Tuning a minibinder against a PhiE125 gp8 family phage protein

The target, a PhiE125 gp8 family phage protein from Aureimonas: MIWIELDKTSVEPVSLAEAKTFLRLDRDDEDALVATCLKAARQAVEAETGLVLTERRVRIAFEPDPASAVLAIRRRPIRSVLEAIGFDERGTAAPLDPASFRLEAQPFGAHLILPPGLAGRAPNGVEVEVRAGQRAEDVPEALKLAILRLAAAAFETRGTVGPALQPAFMPPLARALIAPFRAPRL

The starting design, a 65-residue minibinder: SLEKFFKRMKRAVKEADMTKEEILEIFEESFEEEMIDDEDLDLDDEEDYEKFLAIFEEFLEFLDQ

The predicted pose of the binder on its target:
């Protein structure tokens, strides 16, 4: 499946003010860099856990499998189906009823339960818009602290977050905070 | 098929104001999930990652059509 986030701006689970306090910064001249590090750190935690840590609209594009009644989604939580579009044999878009789709929570993701006959009606694919993500108050404190530690590590190297955010190179304390939330690899 | 994947990817990213880097991230994640077995690639292998990047450049050309 294809996962496209439709919201360009969102409230980060860790605020700029919280990050500056953690870094002991009392100036504003590096605010853009700190904000970049926070965003990158959140994205790295999301990649390791499959948790969506800000509320956002997401476009999910997939080709329905006639042998399967569900689409398995490796991200969580998926809160609601907002819109759905099917593409017919000619590639023409037609609206689908969002209420005909069901969501079922899974331990490390979700199942999107498809309406009967979807593959026959939309042979050229389906696009579903969903509301996904944790509310800010529901983000685990351990993950907020992991974000802070990752952002601080990246900030100390002046925005070089790539190596620090890879699983093998992640700081040990940040890895320990994330570990309880990591999806098992099959 | 790769052609169907390109068409679905192009349609899905349409009207999104994305950088090449943002498109690559989405493409790589989706390709690994949907196309990796069909293309017989290991994206952790350096040589196979270069083959993947060549496929991505083909997709960028497809976007411009």
């Amino acid at each position: 499946m294809i996962w496209i986030e439709l919201d360009k701006t969102s409230v980060e689970p860790v605020s700029l003010a919280e990050a500056k306090t953690f870094l002991r910064l009392d100036r504003d001249d590096e605010d853009a860099l700190v904000a970049t590090c926070l965003k990158a750190a959140r994205q790295a935690v999301e990649a390791e856990t499959g948790l969506v840590l800000t509320e956002r609209r997401v476009r999910i594009a997939f080709e329905p499998d006639p042998a399967s009644a569900v689409l398995a989604i490796r991200r969580r939580p998926i809160r609601s189906v907002l819109e759905a579009i099917g593409f017919d044999e000619r590639g023409t878009a037609a609206p689908l009823d969002p209420a005909s789709f069901r969501l079922e929570a899974q331990p490390f993701g979700a199942h999107l339960i498809l309406p009967p006959g979807l593959a026959g009606r939309a042979p050229n694919g389906v696009e579903v818009e969903v509301r996904a993500g944790q509310r800010a108050e529901d983000v685990p404190e351990a993950l907020k602290l992991a974000i802070l530690r990752l952002a601080a590590a990246a900030f100390e190297t002046r925005g070089t977050v790539g190596p620090a955010l890879q699983p093998a190179f992640m700081p040990p304390l940040a890895r320990a905070l994330i570990a309880p939330f990591r999806a098992p690899r099959l | 098929s790769l052609e169907k994947f390109f068409k679905r990817m192009k349609r899905a990213v349409k009207e999104a104001d994305m950088t090449k880097e943002e498109i690559l991230e989405i493409f790589e994640e989706s390709f690994e999930e949907e196309m990796i077995d069909d293309e017989d690639l290991d994206l952790d292998d350096e040589e196979d990652y270069e083959k993947f990047l060549a496929i991505f450049e083909e997709f960028l050309e497809f976007l411009d059509q």

The site centred on the target's N-terminal strand, including hydrophobic Ile2 and Ile4. Around it lay the target's Met1, Phe87 and Asn124 and a set of charged residues: Lys8, Arg59, Glu63, Arg74, Arg75 and Glu127. The binder met this surface with its first two helices and the loop between them.

All the structures and binding outcomes described here were computed rather than measured. Each variant was built on the current lead, the best design up to that point, and compared with it.

The first variant was D48G, in the binder's third helix, where Asp48 had no steady contact with the target. The modelled interaction stayed about the same, and the mutation was not kept. Glycine made no contact either, as might be expected away from the interface.

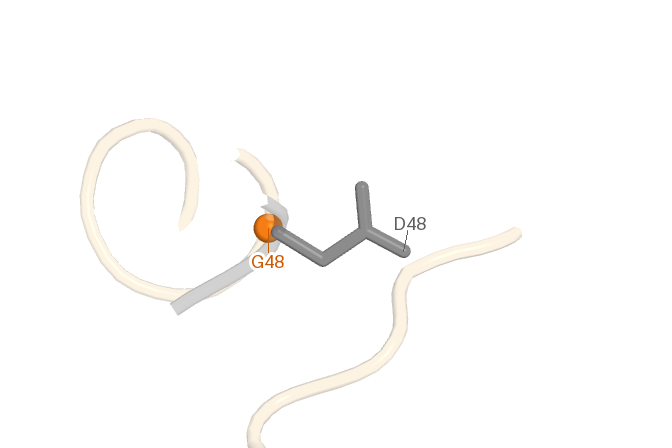
D48G, with no target residue close enough to draw; close-ups show old side chains in gray, new ones in orange and target residues in blue. Each close-up shows one of several predicted models, with close polar atoms joined by dashes; the text follows the consensus of the predictions, so the two can differ.

In R11W/D17E/E29M, the binder's Arg11 in helix 1 had lain against target Phe87, hydrogen-bonded to the Asn124 backbone and formed a salt bridge with Glu127. Loop residue Asp17 had made a backbone hydrogen bond to target Lys8, and Glu29 in helix 2 had paired with target Arg75. This variant was expected to be a far weaker binder and was dropped. It had no reliable bound model. Losing charge pairs while adding a bulky ring may have been too much, but the mutations could not be judged separately.

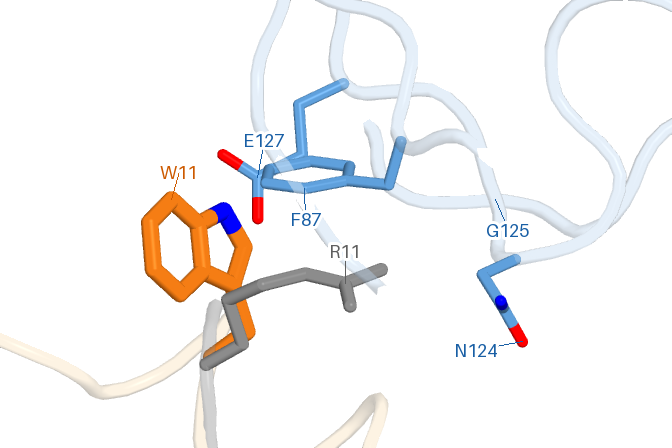
R11W overlaid on the earlier design's pose, with target Phe87, Asn124, Gly125 and Glu127.

A16V changed a loop alanine that had no lasting contact with the target. The modelled interaction got stronger, and this variant became the current lead. Val16 now rested against target Ile4. Its branched side chain probably covered hydrophobic surface that alanine's methyl group was too short to reach.

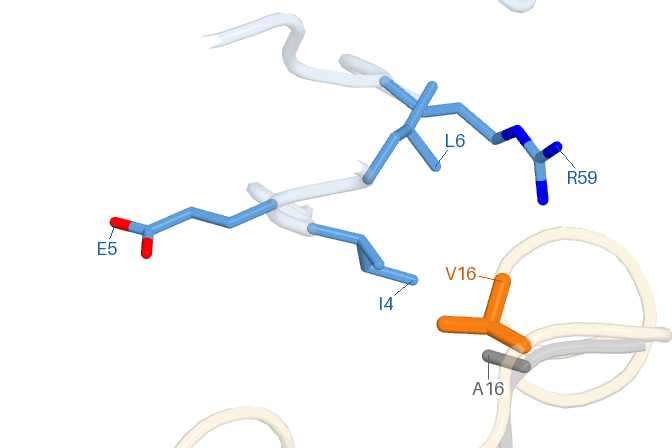
A16V beside target Ile4, Glu5, Leu6 and Arg59.

Next came K4R/D17P/E33D. In the lead, the binder's Lys4 in helix 1 paired with target Glu63, Asp17 only grazed target Lys8, and Glu33 in helix 2 brushed target Met1 and Arg74. The result was expected to be a stronger binder, so all three mutations were carried forward.

Arg4 kept the salt bridge and added a hydrogen bond to the target's Pro123 backbone. Pro17 made a backbone hydrogen bond to target Lys8, while Asp33 bonded to the target's Met1 backbone and paired with Arg74. The binder's Arg8 lost its packing against target Phe62. Better-placed polar groups were a plausible explanation, though no one mutation could claim the gain.

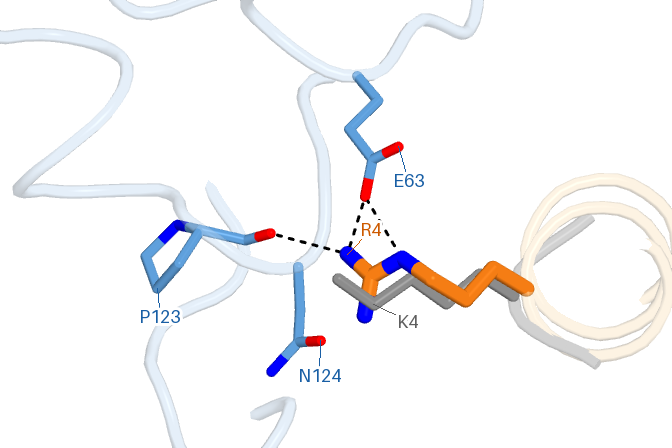
K4R with target Glu63, Pro123 and Asn124.

E22L replaced a helix 2 glutamate that formed a salt bridge with target Lys8. Predicted binding hardly moved, and the lead stood. Leu22 found no steady partner, which suggested that the bridge had contributed little. Exposed charge pairs often do, because water competes for both partners.

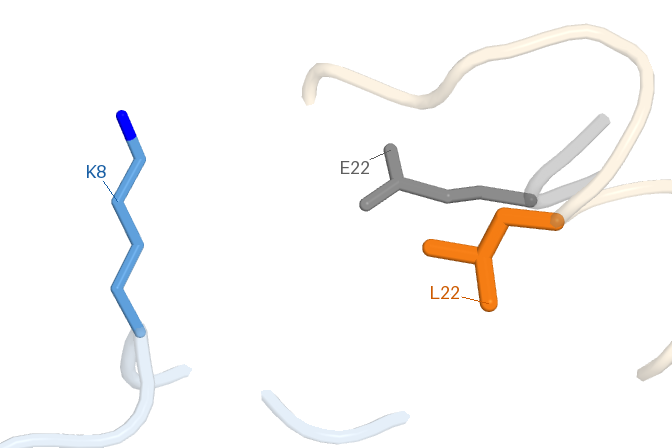
E22L and target Lys8.

V13S/I26V/S30A altered the binder's Val13, at the end of helix 1 and just touching target Ile4, along with Ile26 and Ser30 in helix 2, which sat against target Ile4 and Ile2 respectively. The modelled interaction became much weaker, and the variant was set aside.

Ala30 still met target Ile2, but Ser13 had no steady contact and Val26 only skimmed the strand. The binder shifted. Its Met9 left target Ile2, its Arg4 and Arg8 lost their contacts with target Pro123 and Glu63, and its Arg11 approached the like-charged target Arg59. New contacts from binder Arg8 and Ala12 apparently did not compensate. Thinning the hydrophobic cover over the strand was a likely cause.

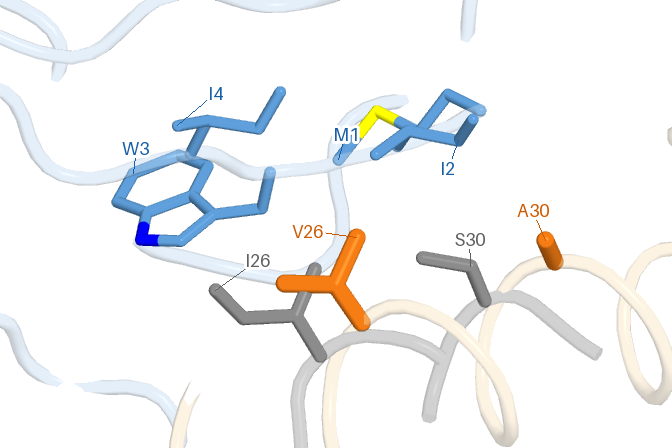
I26V and S30A along target Met1, Ile2, Trp3 and Ile4.

R11A removed the long side chain that reached target Phe87, Asn124 and Glu127. The variant was expected to bind about as well as the lead and was not adopted. Ala11 made only glancing contacts, but the backbone of binder Ala12 gained a hydrogen bond to target Glu127. That may have offset the loss, or the arginine may have mattered less than its contacts implied.

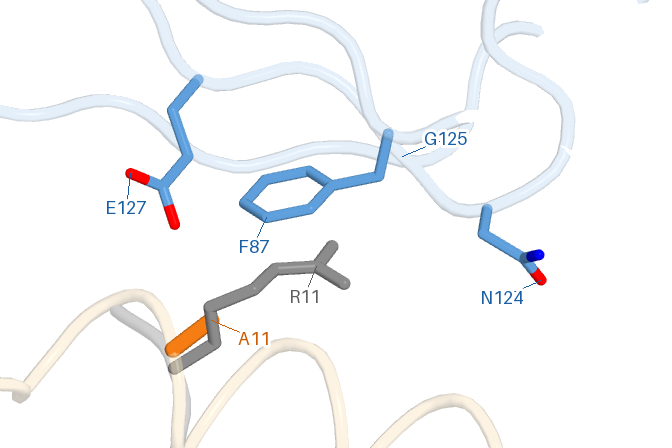
R11A near target Phe87, Asn124, Gly125 and Glu127.

F5N swapped out a helix 1 phenylalanine that leaned on target Ile2. The modelled interaction weakened sharply, so Phe5 stayed. Asn5 had no stable contact, and although binder Arg4 gained packing against target Glu63, helix 2 loosened: its Ile26, Ser30 and Asp33 lost contacts with target Ile4, Ile2 and Met1. The ring probably both covered Ile2 and helped hold the two helices in position, jobs for which a small polar amide is poorly suited.

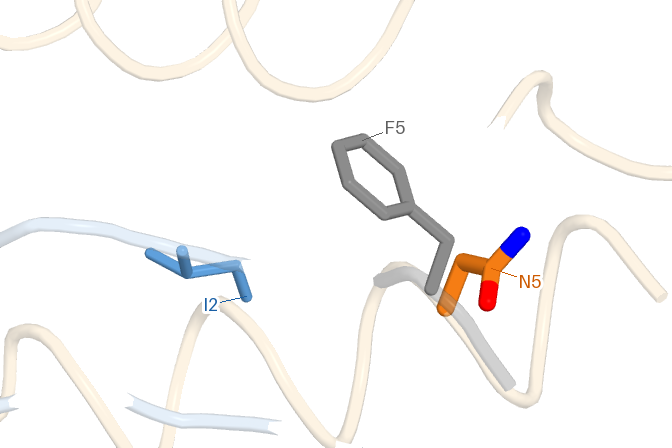
F5N next to target Ile2.

M9R/R11Q/I26E changed Arg11, with its contacts around target Phe87, together with Met9 and Ile26, which covered target Ile2 and Ile4. A far weaker binder was predicted, and the lead was retained. No dependable pose emerged. Since alanine had been tolerated at position 11, suspicion fell mainly on the charges placed against the target's isoleucines, where they would be costly to bury.

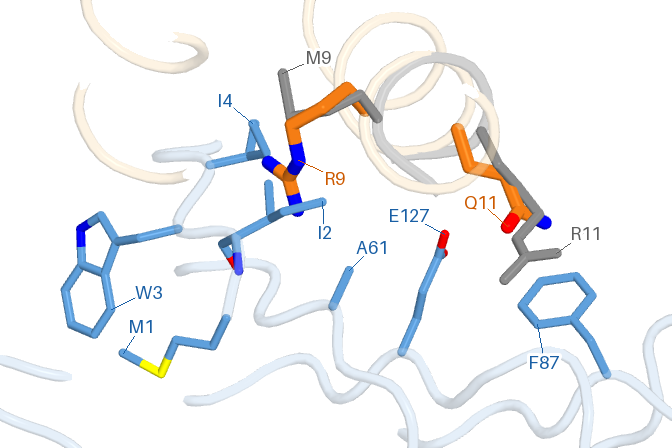
R11Q and M9R overlaid on the earlier design's pose, with target Met1, Ile2, Trp3, Ile4, Ala61, Phe87 and Glu127.

V13T put a hydroxyl group on the binder residue that lightly touched target Ile4. This made no real difference to the modelled interaction and was not kept. Thr13 packed against Ile4, probably because threonine retains valine's branched shape and one of its methyl groups.

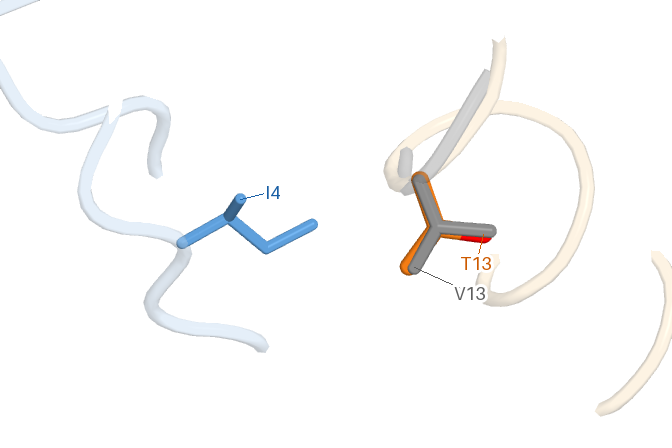
V13T beside target Ile4.

M9I/R11K/I26Y returned to the binder residues facing target Ile2, Phe87 and Ile4, in that order. This combination was expected to be a much weaker binder and was discarded. The bound arrangement could not be modelled with confidence. Positions 9 and 26 had stayed largely hydrophobic, so shape may matter there as well: isoleucine is stiffer than methionine, and tyrosine is much larger than isoleucine. The individual effects remained unknown.

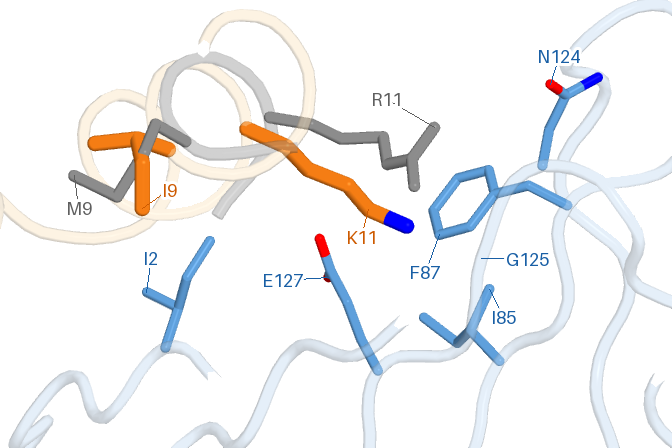
R11K and M9I overlaid on the earlier design's pose, with target Ile2, Ile85, Phe87, Asn124, Gly125 and Glu127.

A12Y enlarged a helix 1 residue whose backbone hydrogen-bonded to target Arg59. The modelled interaction got far weaker, and alanine was retained. There was no trustworthy pose to inspect, but the helix came close to the target here, and a tyrosine ring probably had no room.

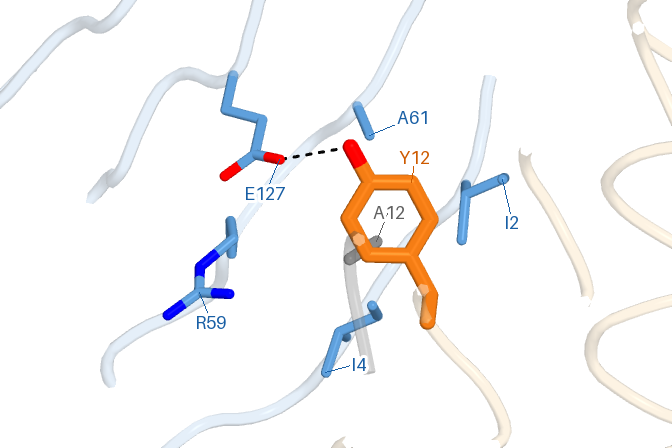
A12Y overlaid among target Ile2, Ile4, Arg59, Ala61 and Glu127.

K14Q neutralized a loop lysine that made only faint contact with target Arg59. Expected binding was essentially unchanged, as was the lead. Gln14 formed a backbone hydrogen bond to Arg59, but such a bond needs no particular side chain, and it brought no evident benefit.

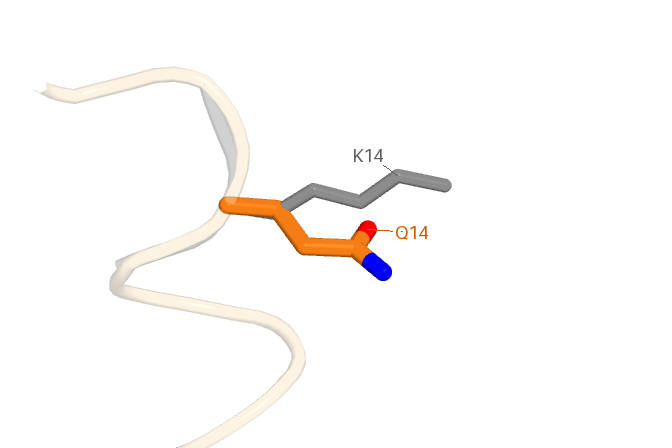
K14Q, with no target residue near enough to be shown.

In R8Y/P17V/I26T, the binder's Arg8 in helix 1 had rested on target Glu63, Pro17 had bonded through its backbone to target Lys8, and Ile26 had covered target Ile4. The variant was expected to be a weaker binder and went no further.

Tyr8 kept the contact with target Glu63, added packing against Asn124 and Gly125, and hydrogen-bonded to the Asn124 backbone. Val17 and Thr26 preserved their predecessors' contacts, while binder Glu34 lost its packing against target Met1. The contacts did not clearly explain the decline, though a smaller, more polar residue over Ile4 may have contributed.

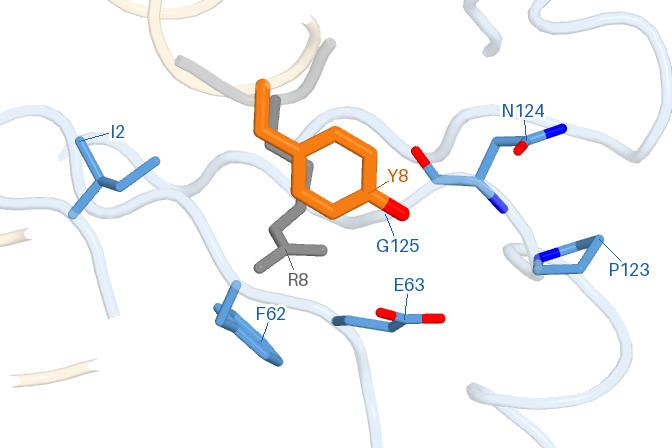
R8Y with target Ile2, Phe62, Glu63, Pro123, Asn124 and Gly125.

E29P replaced the helix 2 glutamate that paired with target Arg75. The modelled interaction was greatly weakened, and the mutation was rejected. Pro29 made no steady contact, and although binder Val16 picked up target Leu6, binder Glu34 lost its hold on target Met1. Proline cannot donate a helical hydrogen bond, so a distorted helix may have added to the cost of the missing salt bridge.

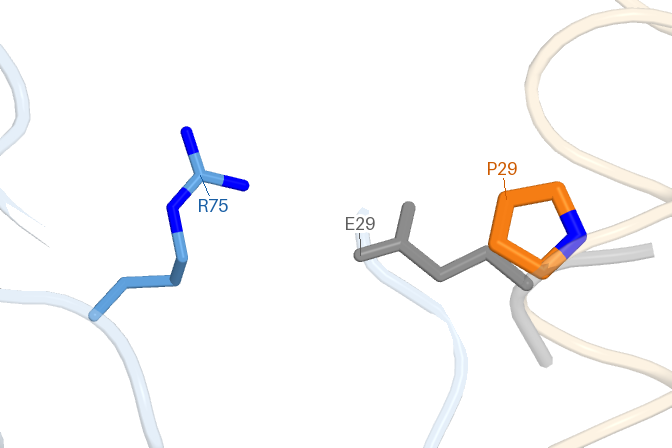
E29P and target Arg75.

P17A tested the loop proline whose backbone bonded to target Lys8. The variant was expected to be neither a stronger nor a weaker binder, and proline stayed. Ala17 made the same bond, suggesting that the contact did not depend on the proline ring.

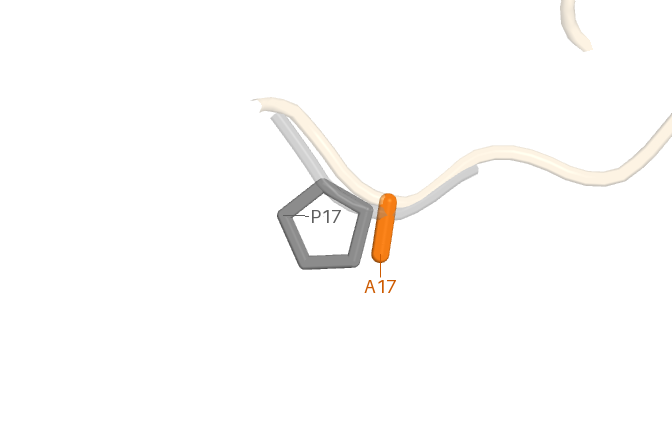
P17A, with no target residue within drawing range.

E3M/R4K/S30A changed the binder's Glu3, which had no regular target contact, Arg4, which reached target Glu63 and Pro123, and Ser30, which lay on target Ile2. The modelled interaction held about level, and the lead was unchanged. Met3 remained out of contact, Lys4 kept the salt bridge without the Pro123 bond, and Ala30 still met Ile2. That bond therefore looked dispensable, and the earlier loss with V13S/I26V/S30A seemed more likely to stem from positions 13 and 26.

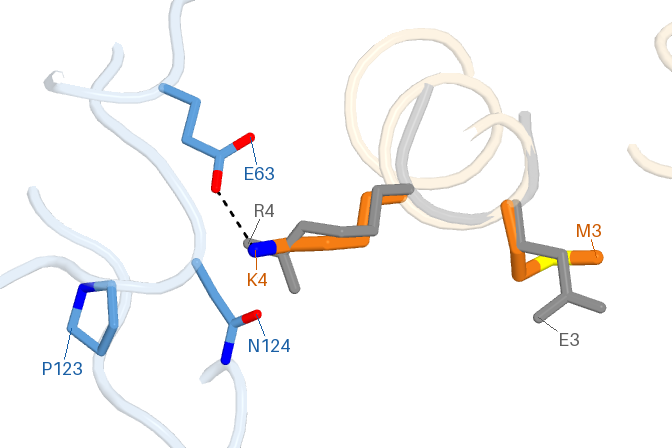
R4K and E3M, with target Glu63, Pro123 and Asn124.

R11H again replaced the arginine contacting target Phe87, Asn124 and Glu127. Predicted binding was about the same, and the mutation was not taken up. His11 kept only the Phe87 packing, and binder Ala12 once more gained a backbone hydrogen bond to target Glu127. As with alanine, the interface appeared able to do without the arginine's polar contacts.

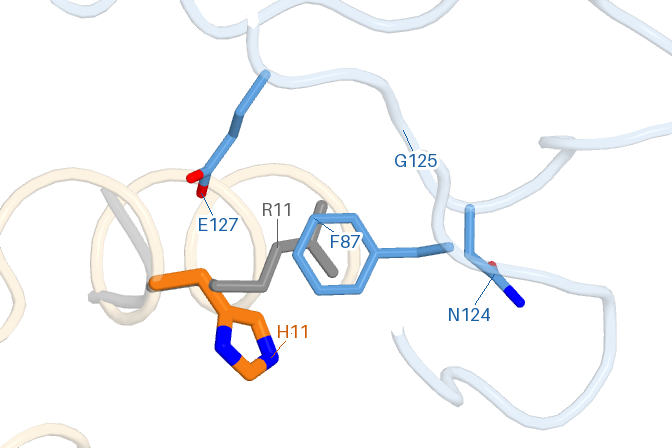
R11H near target Phe87, Asn124, Gly125 and Glu127.

The best design overall was K4R/A16V/D17P/E33D, which had a confidently modelled interface and was expected to be a far stronger binder than the starting design.

Its sequence: SLERFFKRMKRAVKEVPMTKEEILEIFEESFEDEMIDDEDLDLDDEEDYEKFLAIFEEFLEFLDQ

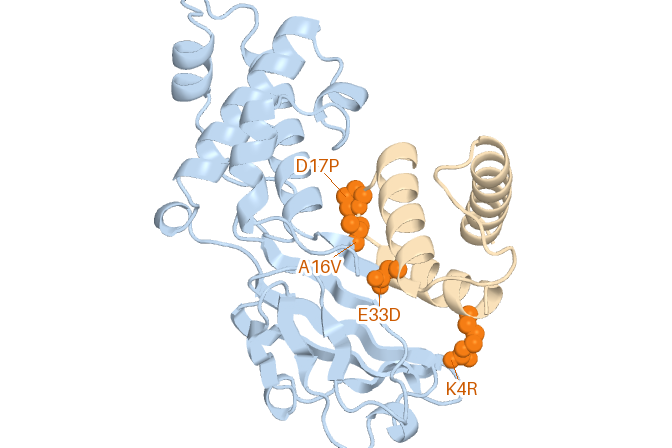
The final complex, with the target in pale blue, the binder in pale orange and side chains that differ from the start as orange spheres.

For this target, the predictions favored well-fitted hydrophobic cover for Ile2 and Ile4. The binder supplied it with Phe5 and Met9 over Ile2, and Val16 and Ile26 over Ile4. The evidence was direct for Phe5 and Val16, whereas Met9 and Ile26 were only changed in combinations. Small residues suited binder positions 12 and 30, and either valine or threonine suited position 13.

Around that patch, the favored design had a positive side chain at position 4 for target Glu63, and an intact helix 2 presenting Glu29, Asp33 and Glu34 to target Arg75, Arg74 and the Met1 backbone. Binder positions 11, 14, 17, 22 and 48 tolerated the single substitutions tried. The predictions argued against a polar replacement for Phe5, a bulky ring at position 12 and proline at position 29, and, less directly, against charged, shortened or oversized side chains facing the target's isoleucines.